Side-chain changes in a nanobody against FliS

The target is the flagellar secretion chaperone FliS from Bacillota.

Target sequence: MAINNPYQQYKQNSINTATPAELTLMLYNGAIKFSLMAKMAMEEKNIEKTNEAILRAQAIVQELNMTLNMDYEISKEFRALYTFVLEKLLDANIQKKTSIIDDEVMPILEGMRDNWKLAIEEAKKPAGVQNVGSANAGV

Starting nanobody, numbered sequentially along the chain: EVKLVESGGGLVQPGGSLRLSCAASGSISSLLAVGWYRQTPGKQRDLVADIYPAGYITYGDSVKGRFTISRDNTKNTVYLQMNSLKPEDTAVYYCYGLTYSLNDYWGQGTQVTVSS

Backbone model:
């Protein structure tokens, strides 16, 4: 029984029209890293480092946004999520409020990264191999 | 494994122009971001400009409107065109590369001095 994964379908077409799927995963990781660096800089009250980290995080999300193939309906949802993240990064920077990063930015970025990881792993499986249930995720 | 080499620094009068070049040893298109930072003695390195693979560009506030970053993938080179130079632009300019693995690479730096 095949698992129908809309992220899998989108990922395949992104490979044909944008950066490879593994590079997209690294973009999510980069956006997460710089969002966390912005949070740390806000906690230190370092305005210059906060601005730089926010700009870097926004640049990476804009890179993701600019490479969307809008021929796919799922891309409308991706654009909405990216646009929301860009707005919340700005709001966090203006308000100097780290809870916006924790509660509104990070869940979206980490969720999209995790879904992209799953799509990459599913593309590697031979045809007919069923996805077994999750194993114990020891630390 | 990425080597960045700057050129084009020097002495220029206020109001003048200068163009920096950065040659990469690997493919510049393999970098997530490539651009320029600058540093004055006793201060941290500050972002001047960088460019991303889809063409998104960021500029530092103090150089926006005066500096232009560009790249030529066929020559594996990044350029910084600096116009309307001011004494406060005096610094060592470093070429910067960020890999998709989030590793930072820095050039050796080139001195830019804006003085009459």
């Amino acid at each position: 029984m095949a698992i129908n994964n809309p992220y899998q379908q989108y990922k395949q077409n992104s490979i044909n029209t944008a950066t490879p799927a593994e590079l997209t995963l690294m973009l999510y990781n980069g956006a997460i890293k710089f969002s966390l660096m912005a949070k740390m800089a806000m906690e230190e009250k370092n305005i210059e480092k906060t601005n730089e980290a926010i700009l870097r995080a926004q640049a990476i999300v804009q890179e993701l946004n600019m490479t969307l193939n809008m021929d796919y309906e799922i891309s409308k949802e991706f654009r909405a999520l990216y646009t929301f993240v860009l707005e919340k990064l700005l709001d966090a920077n203006i308000q100097k409020k780290t809870s916006i990063i924790d509660d509104e930015v990070m869940p979206i970025l980490e969720g999209m990264r995790d879904n992209w990881k799953l799509a990459i792993e599913e593309a590697k499986k031979p045809a007919g191999v069923q996805n077994v249930g999750s194993a114990n995720a020891g630390v | 494994e990425v080597k960045l080499v700057e050129s084009g620094g020097g002495l220029v009068q206020p109001g003048g122009s200068l163009r920096l070049s950065c040659a990469a040893s690997g493919s510049i298109s393999s970098l997530l971001a490539v651009g320029w930072y600058r540093q004055t003695p006793g201060k941290q390195r500050d972002l001047v400009a960088d460019i991303y693979p889809a063409g998104y560009i960021t500029y530092g506030d103090s150089v926006k409107g005066r500096f232009t970053i560009s790249r030529d993938n066929t020559k594996n080179t990044v350029y910084l065109q600096m116009n309307s130079l001011k004494p406060e632009d005096t610094a060592v300019y470093y070429c910067y590369g960020l890999t998709y693995s989030l590793n930072d690479y820095w050039g050796q730096g080139t001195q830019v001095t804006v003085s009459s």

All structures and effects described here are predictions from a structural model, and none has been verified by experiment.

The first mutant carries Ala33Arg in CDR1 and is predicted to fall far short of the starting design, our initial baseline. Ala33 only grazes target Arg56, and with arginine there the nanobody has no reliable pose. A long, positive side chain beside another arginine probably brings both crowding and repulsion.

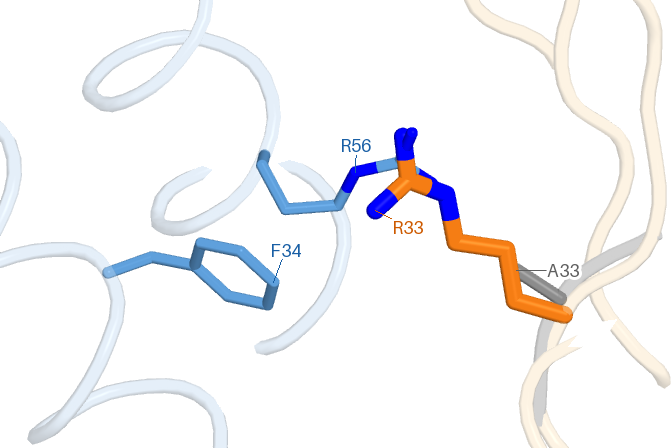
Ala33Arg laid onto the baseline pose near target Phe34 and Arg56, with the old side chain gray, the new one orange and target residues blue. Only one of the repeated predictions is pictured each time, with dashes for its possible hydrogen bonds; the description keeps to bonds found in a majority of the models.

With Thr99Asp in CDR3, the nanobody is predicted to bind much more tightly than the baseline. Neither threonine nor aspartate holds a steady contact with FliS here, so the contacts don't explain the gain. An effect on loop shape or overall charge is possible. This mutant becomes the baseline.

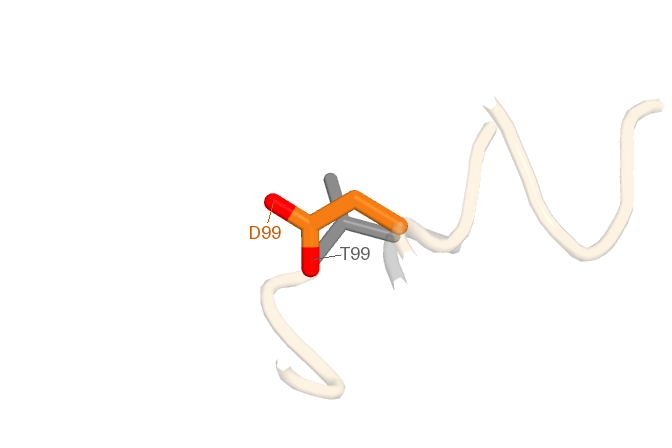
Thr99Asp, with the old binder laid onto the new pose and no target residue close enough to draw.

Adding Thr58Ile in CDR2 and Ser101Leu in CDR3 makes the modelled complex more stable. Ile58 keeps threonine's contact with target Leu55 and also reaches Ala59. Where Ser101 only brushes target Met26, Leu101 rests against Lys11, Ile15 and Met26. Binder Asp99 and Tyr100 also pick up target Ile15, while binder Tyr56 loses target Met66. Covering more nonpolar surface plausibly helps, though the credit can't be divided between the changes. Both are carried forward.

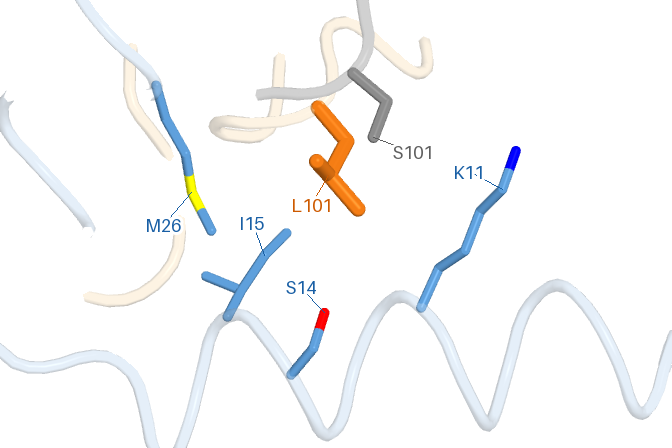
Ser101Leu with target Lys11, Ser14, Ile15 and Met26.

The next mutant combines Ile58Leu with Asp99Thr and is predicted to underperform the baseline badly. Leu58 holds target Leu55 but loses Ala59, and Thr99 gives up aspartate's contact with target Ile15. Undoing the earlier large gain at position 99 is the likelier cause, although the differently branched leucine may contribute.

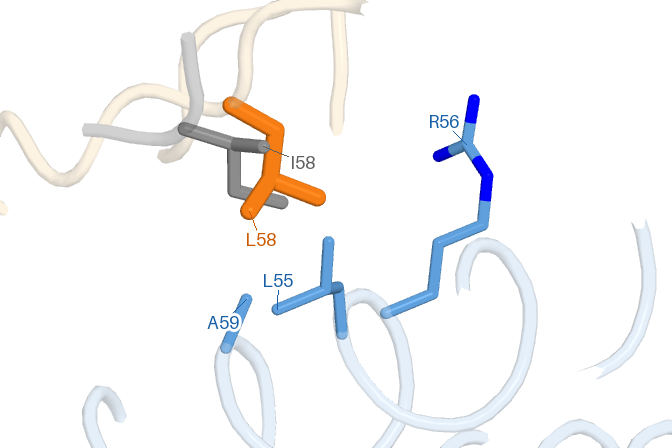
Ile58Leu with target Leu55, Arg56 and Ala59.

Pro53Val in CDR2 gives weaker predicted binding than the baseline. Proline lies against target Glu63, whereas valine makes a backbone hydrogen bond to it, and binder Tyr56 regains target Met66. Those contacts don't account for the decline. Proline stays for now.

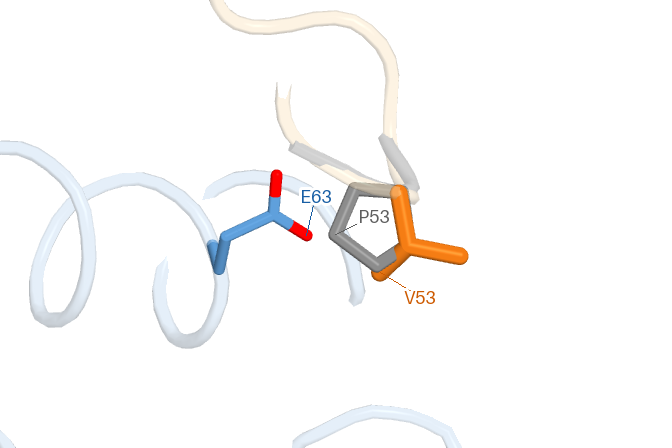
Pro53Val beside target Glu63.

Carrying Ser30Lys in CDR1 and Asp99Ile in CDR3, the complex is predicted to be far less stable. In the baseline, Ser30 skims target Gln12, Ile15 and Asn16, and Asp99 sits against Ile15. The mutant can't be placed with confidence. Losing aspartate again coincides with a large drop, but the longer, charged lysine could also be responsible.

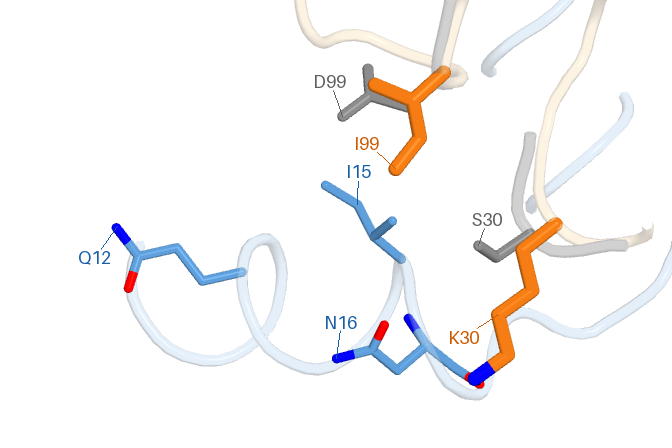
Ser30Lys and Asp99Ile with target Gln12, Ile15 and Asn16.

Tyr52Phe in CDR2, paired with Asn103Gln in CDR3, is expected to underperform the baseline. Phenylalanine keeps the ring against target Ala59 but lacks the hydroxyl, and the hydrogen bond to target Arg56 disappears. Position 103 makes only glancing contact with target Lys11 either way. The lost bond is the visible suspect, though this pair doesn't isolate it.

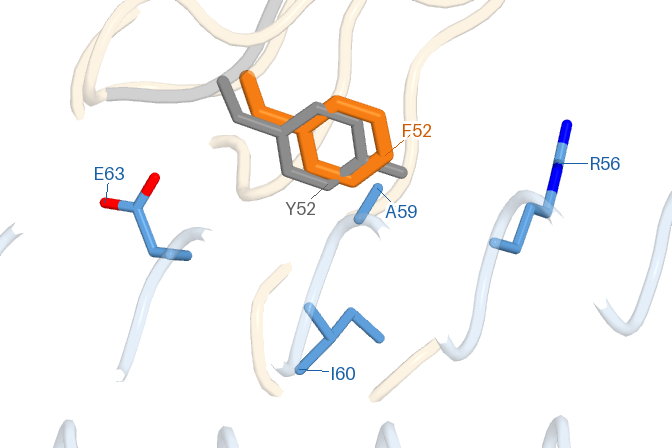
Tyr52Phe with target Arg56, Ala59, Ile60 and Glu63.

With Leu32Ala in CDR1 and Tyr100Leu in CDR3, predicted binding is much weaker. Leu32 nestles against target Leu27 and Ile60, and alanine reaches neither. Tyr100 spans target Ile15, Leu23, Met26 and Leu27, of which leucine keeps only Met26. Both changes thus take bulk away from a hydrophobic surface, which probably explains the loss.

Other contacts rearrange too. Binder Tyr52 trades its hydrogen bond to target Arg56 for contact with Ile60, and binder Tyr96 bonds to that arginine. Target Met66 passes from binder Ala54 to Tyr56, and binder Leu101 loses target Met26.

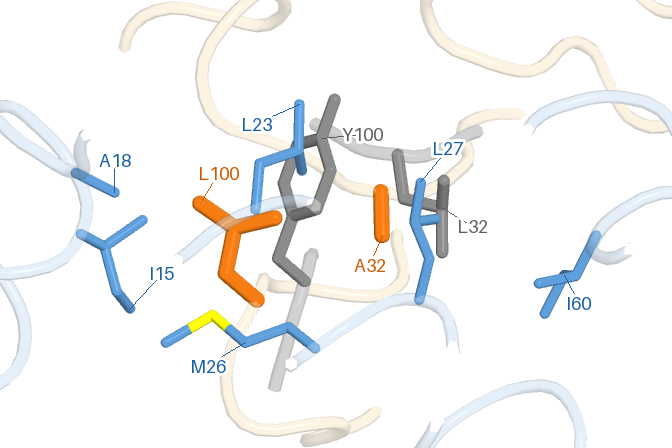
Tyr100Leu and Leu32Ala with target Ile15, Ala18, Leu23, Met26, Leu27 and Ile60.

Carrying Leu101Ile, the modelled complex appears about as stable as the baseline. Isoleucine retains target Met26 but drops Lys11 and Ile15, which suggests that those two contacts add little from this position. The baseline keeps leucine.

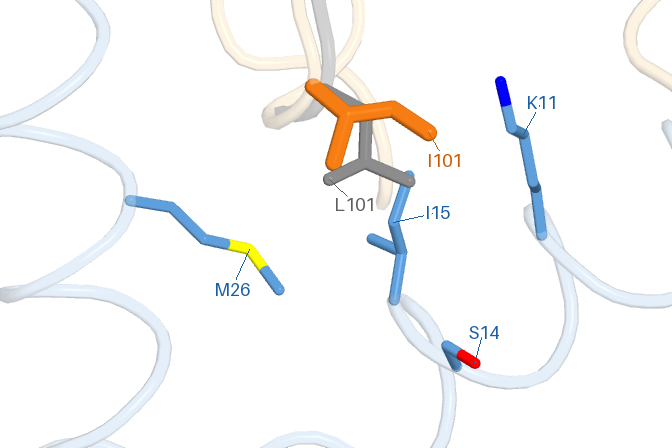
Leu101Ile with target Lys11, Ser14, Ile15 and Met26.

Leu32Arg in CDR1 together with Tyr105Phe in CDR3 is predicted to perform far below the baseline, and no dependable pose emerges. Arginine would bring a charge to where leucine meets target Leu27 and Ile60, and burying a charge among nonpolar groups is usually costly. Phenylalanine also lacks the hydroxyl of Tyr105, a residue that hydrogen bonds to target Gln12. Either change could matter.

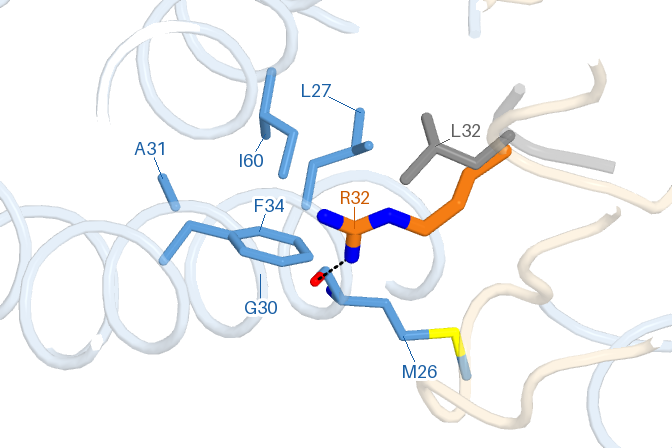
Leu32Arg with target Met26, Leu27, Gly30, Ala31, Phe34 and Ile60.

The mutant with Ser30Thr and Tyr100Met is expected to bind much more weakly. Threonine grazes target Gln12, Ile15 and Asn16 just as serine does. Met100 keeps target Ile15 and Met26 but loses Leu23 and Leu27. That points toward position 100, where a flexible hydrophobic chain seems a poor substitute for a broad ring.

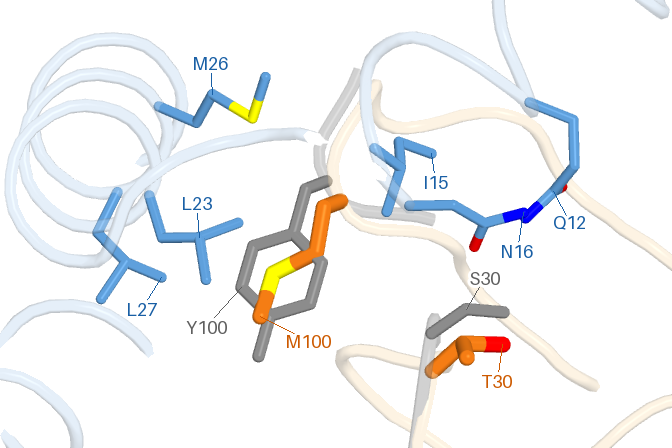
Tyr100Met and Ser30Thr with target Gln12, Ile15, Asn16, Leu23, Met26 and Leu27.

With Tyr52Asn alone, the computed complex is far less stable. Tyrosine both lies against target Ala59 and hydrogen bonds to Arg56, while the asparagine mutant finds no convincing pose. Asparagine can form hydrogen bonds, but it is probably too short and polar to fill the ring's place.

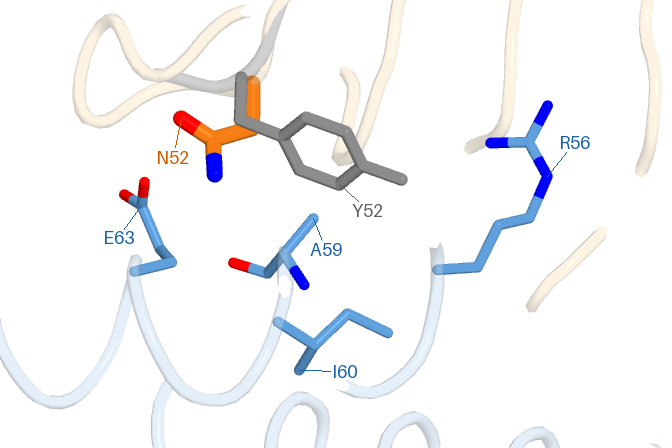
Tyr52Asn laid onto the baseline pose, with target Arg56, Ala59, Ile60 and Glu63.

Leu101Val and Leu102Lys, neighbours in CDR3, are together predicted to trail the baseline by a wide margin. Val101 loses the contacts with target Lys11, Ile15 and Met26. Leu102 sits over target Gly30 and Lys33, whereas Lys102 hardly reaches Lys33. The pose also shifts: binder Leu32 trades target Ile60 for Met26, binder Tyr52 gains target Ile60 and Glu63, and binder Ala54 and Asp99 lose target Met66 and Ile15, respectively. Valine's shorter reach and repulsion between the lysines are both plausible causes.

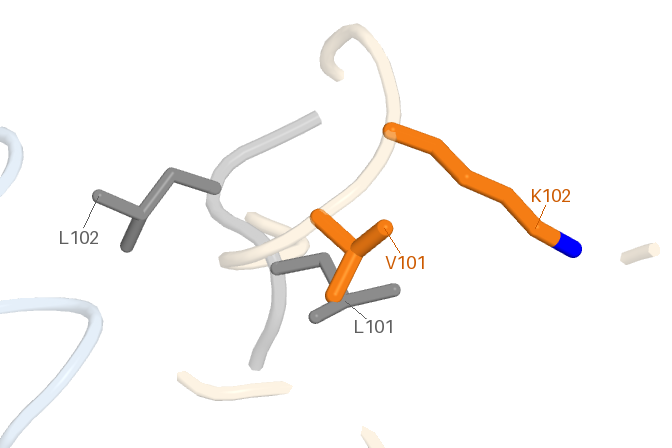
Leu101Val and Leu102Lys, with the old binder laid onto the new pose and no target residue close enough to draw.

Pro53Lys with Ile57Thr, both in CDR2, gives tighter predicted binding. Lysine makes less contact with target Glu63 than proline does, and position 57 has no lasting contact before or after. Elsewhere, binder Glu1 gains a backbone hydrogen bond to target Gln12, binder Ser30 settles against target Ile15, and binder Leu32 reaches target Glu63, while binder Ile58 loses target Ala59. Longer-range attraction between lysine and glutamate may help, as may the small rearrangements, but neither change can be credited alone. Both enter the baseline.

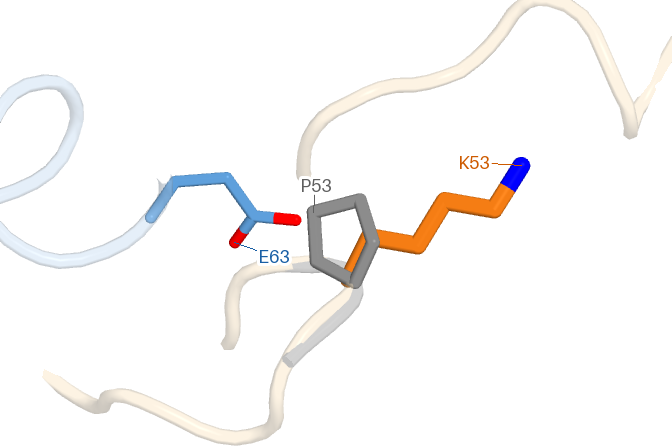
Pro53Lys beside target Glu63.

Carrying Tyr52Gln and Tyr100Trp, the complex is predicted to be far less stable, with no trustworthy pose. In this baseline Tyr52 rests on target Ala59, now without its bond to Arg56, and Tyr100 covers target Ile15, Leu23, Met26 and Leu27. Glutamine removes one ring and tryptophan enlarges the other. Given the asparagine result, the change at 52 might be enough, so tryptophan's own effect remains unknown.

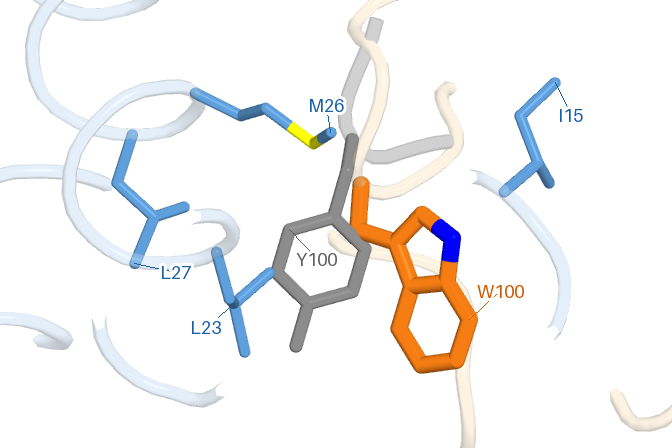
Tyr100Trp with target Ile15, Leu23, Met26 and Leu27.

The best design overall carries Pro53Lys, Ile57Thr, Thr58Ile, Thr99Asp and Ser101Leu. It is predicted to be far better than the start, and its interface is modelled with confidence.

Final sequence: EVKLVESGGGLVQPGGSLRLSCAASGSISSLLAVGWYRQTPGKQRDLVADIYKAGYTIYGDSVKGRFTISRDNTKNTVYLQMNSLKPEDTAVYYCYGLDYLLNDYWGQGTQVTVSS

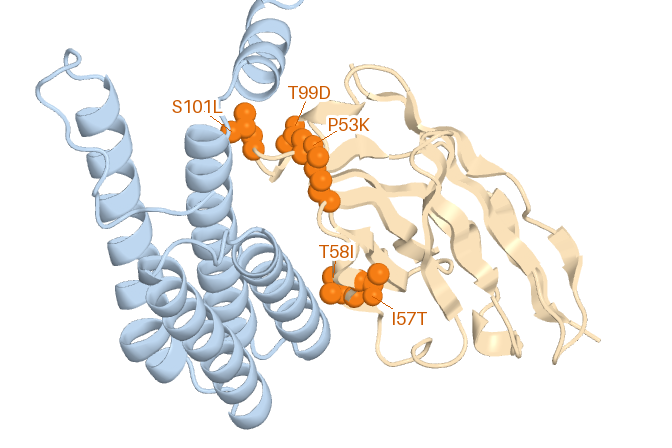
The whole final complex, with FliS pale blue, the nanobody pale orange and side chains that differ from the start as orange spheres.

For this helical face of FliS, the predictions favor broad nonpolar coverage. Binder Leu32 meets target Leu27 and Ile60, and binder Tyr100 spreads over target Ile15, Leu23, Met26 and Leu27. Leucine or isoleucine at binder position 101 covers target Met26, while binder Leu98 and Leu102 share target Phe34. In CDR2, an aromatic ring at 52, preferably tyrosine, sits on target Ala59, and binder Ile58 meets target Leu55. Aspartate at binder position 99 gives the clearest single predicted gain, though its mechanism is unclear.

Around that core, binder Tyr37 hydrogen bonds to target Glu52 and Arg56, binder Tyr96 to target Arg56, and the backbone of binder Ala54 to target Glu63, while binder Tyr56 covers target Ala59, Gln62 and Met66. Like Leu98, these binder residues are untested by any change.

The predictions disfavor arginine at binder position 33, asparagine at 52, valine at 53 and threonine at 99. With less certainty, because the changes come in pairs, they also argue against shrinking or charging the binder's Leu32, giving up the ring at 100, shortening 101 to valine, or placing a lysine at 102 opposite target Lys33.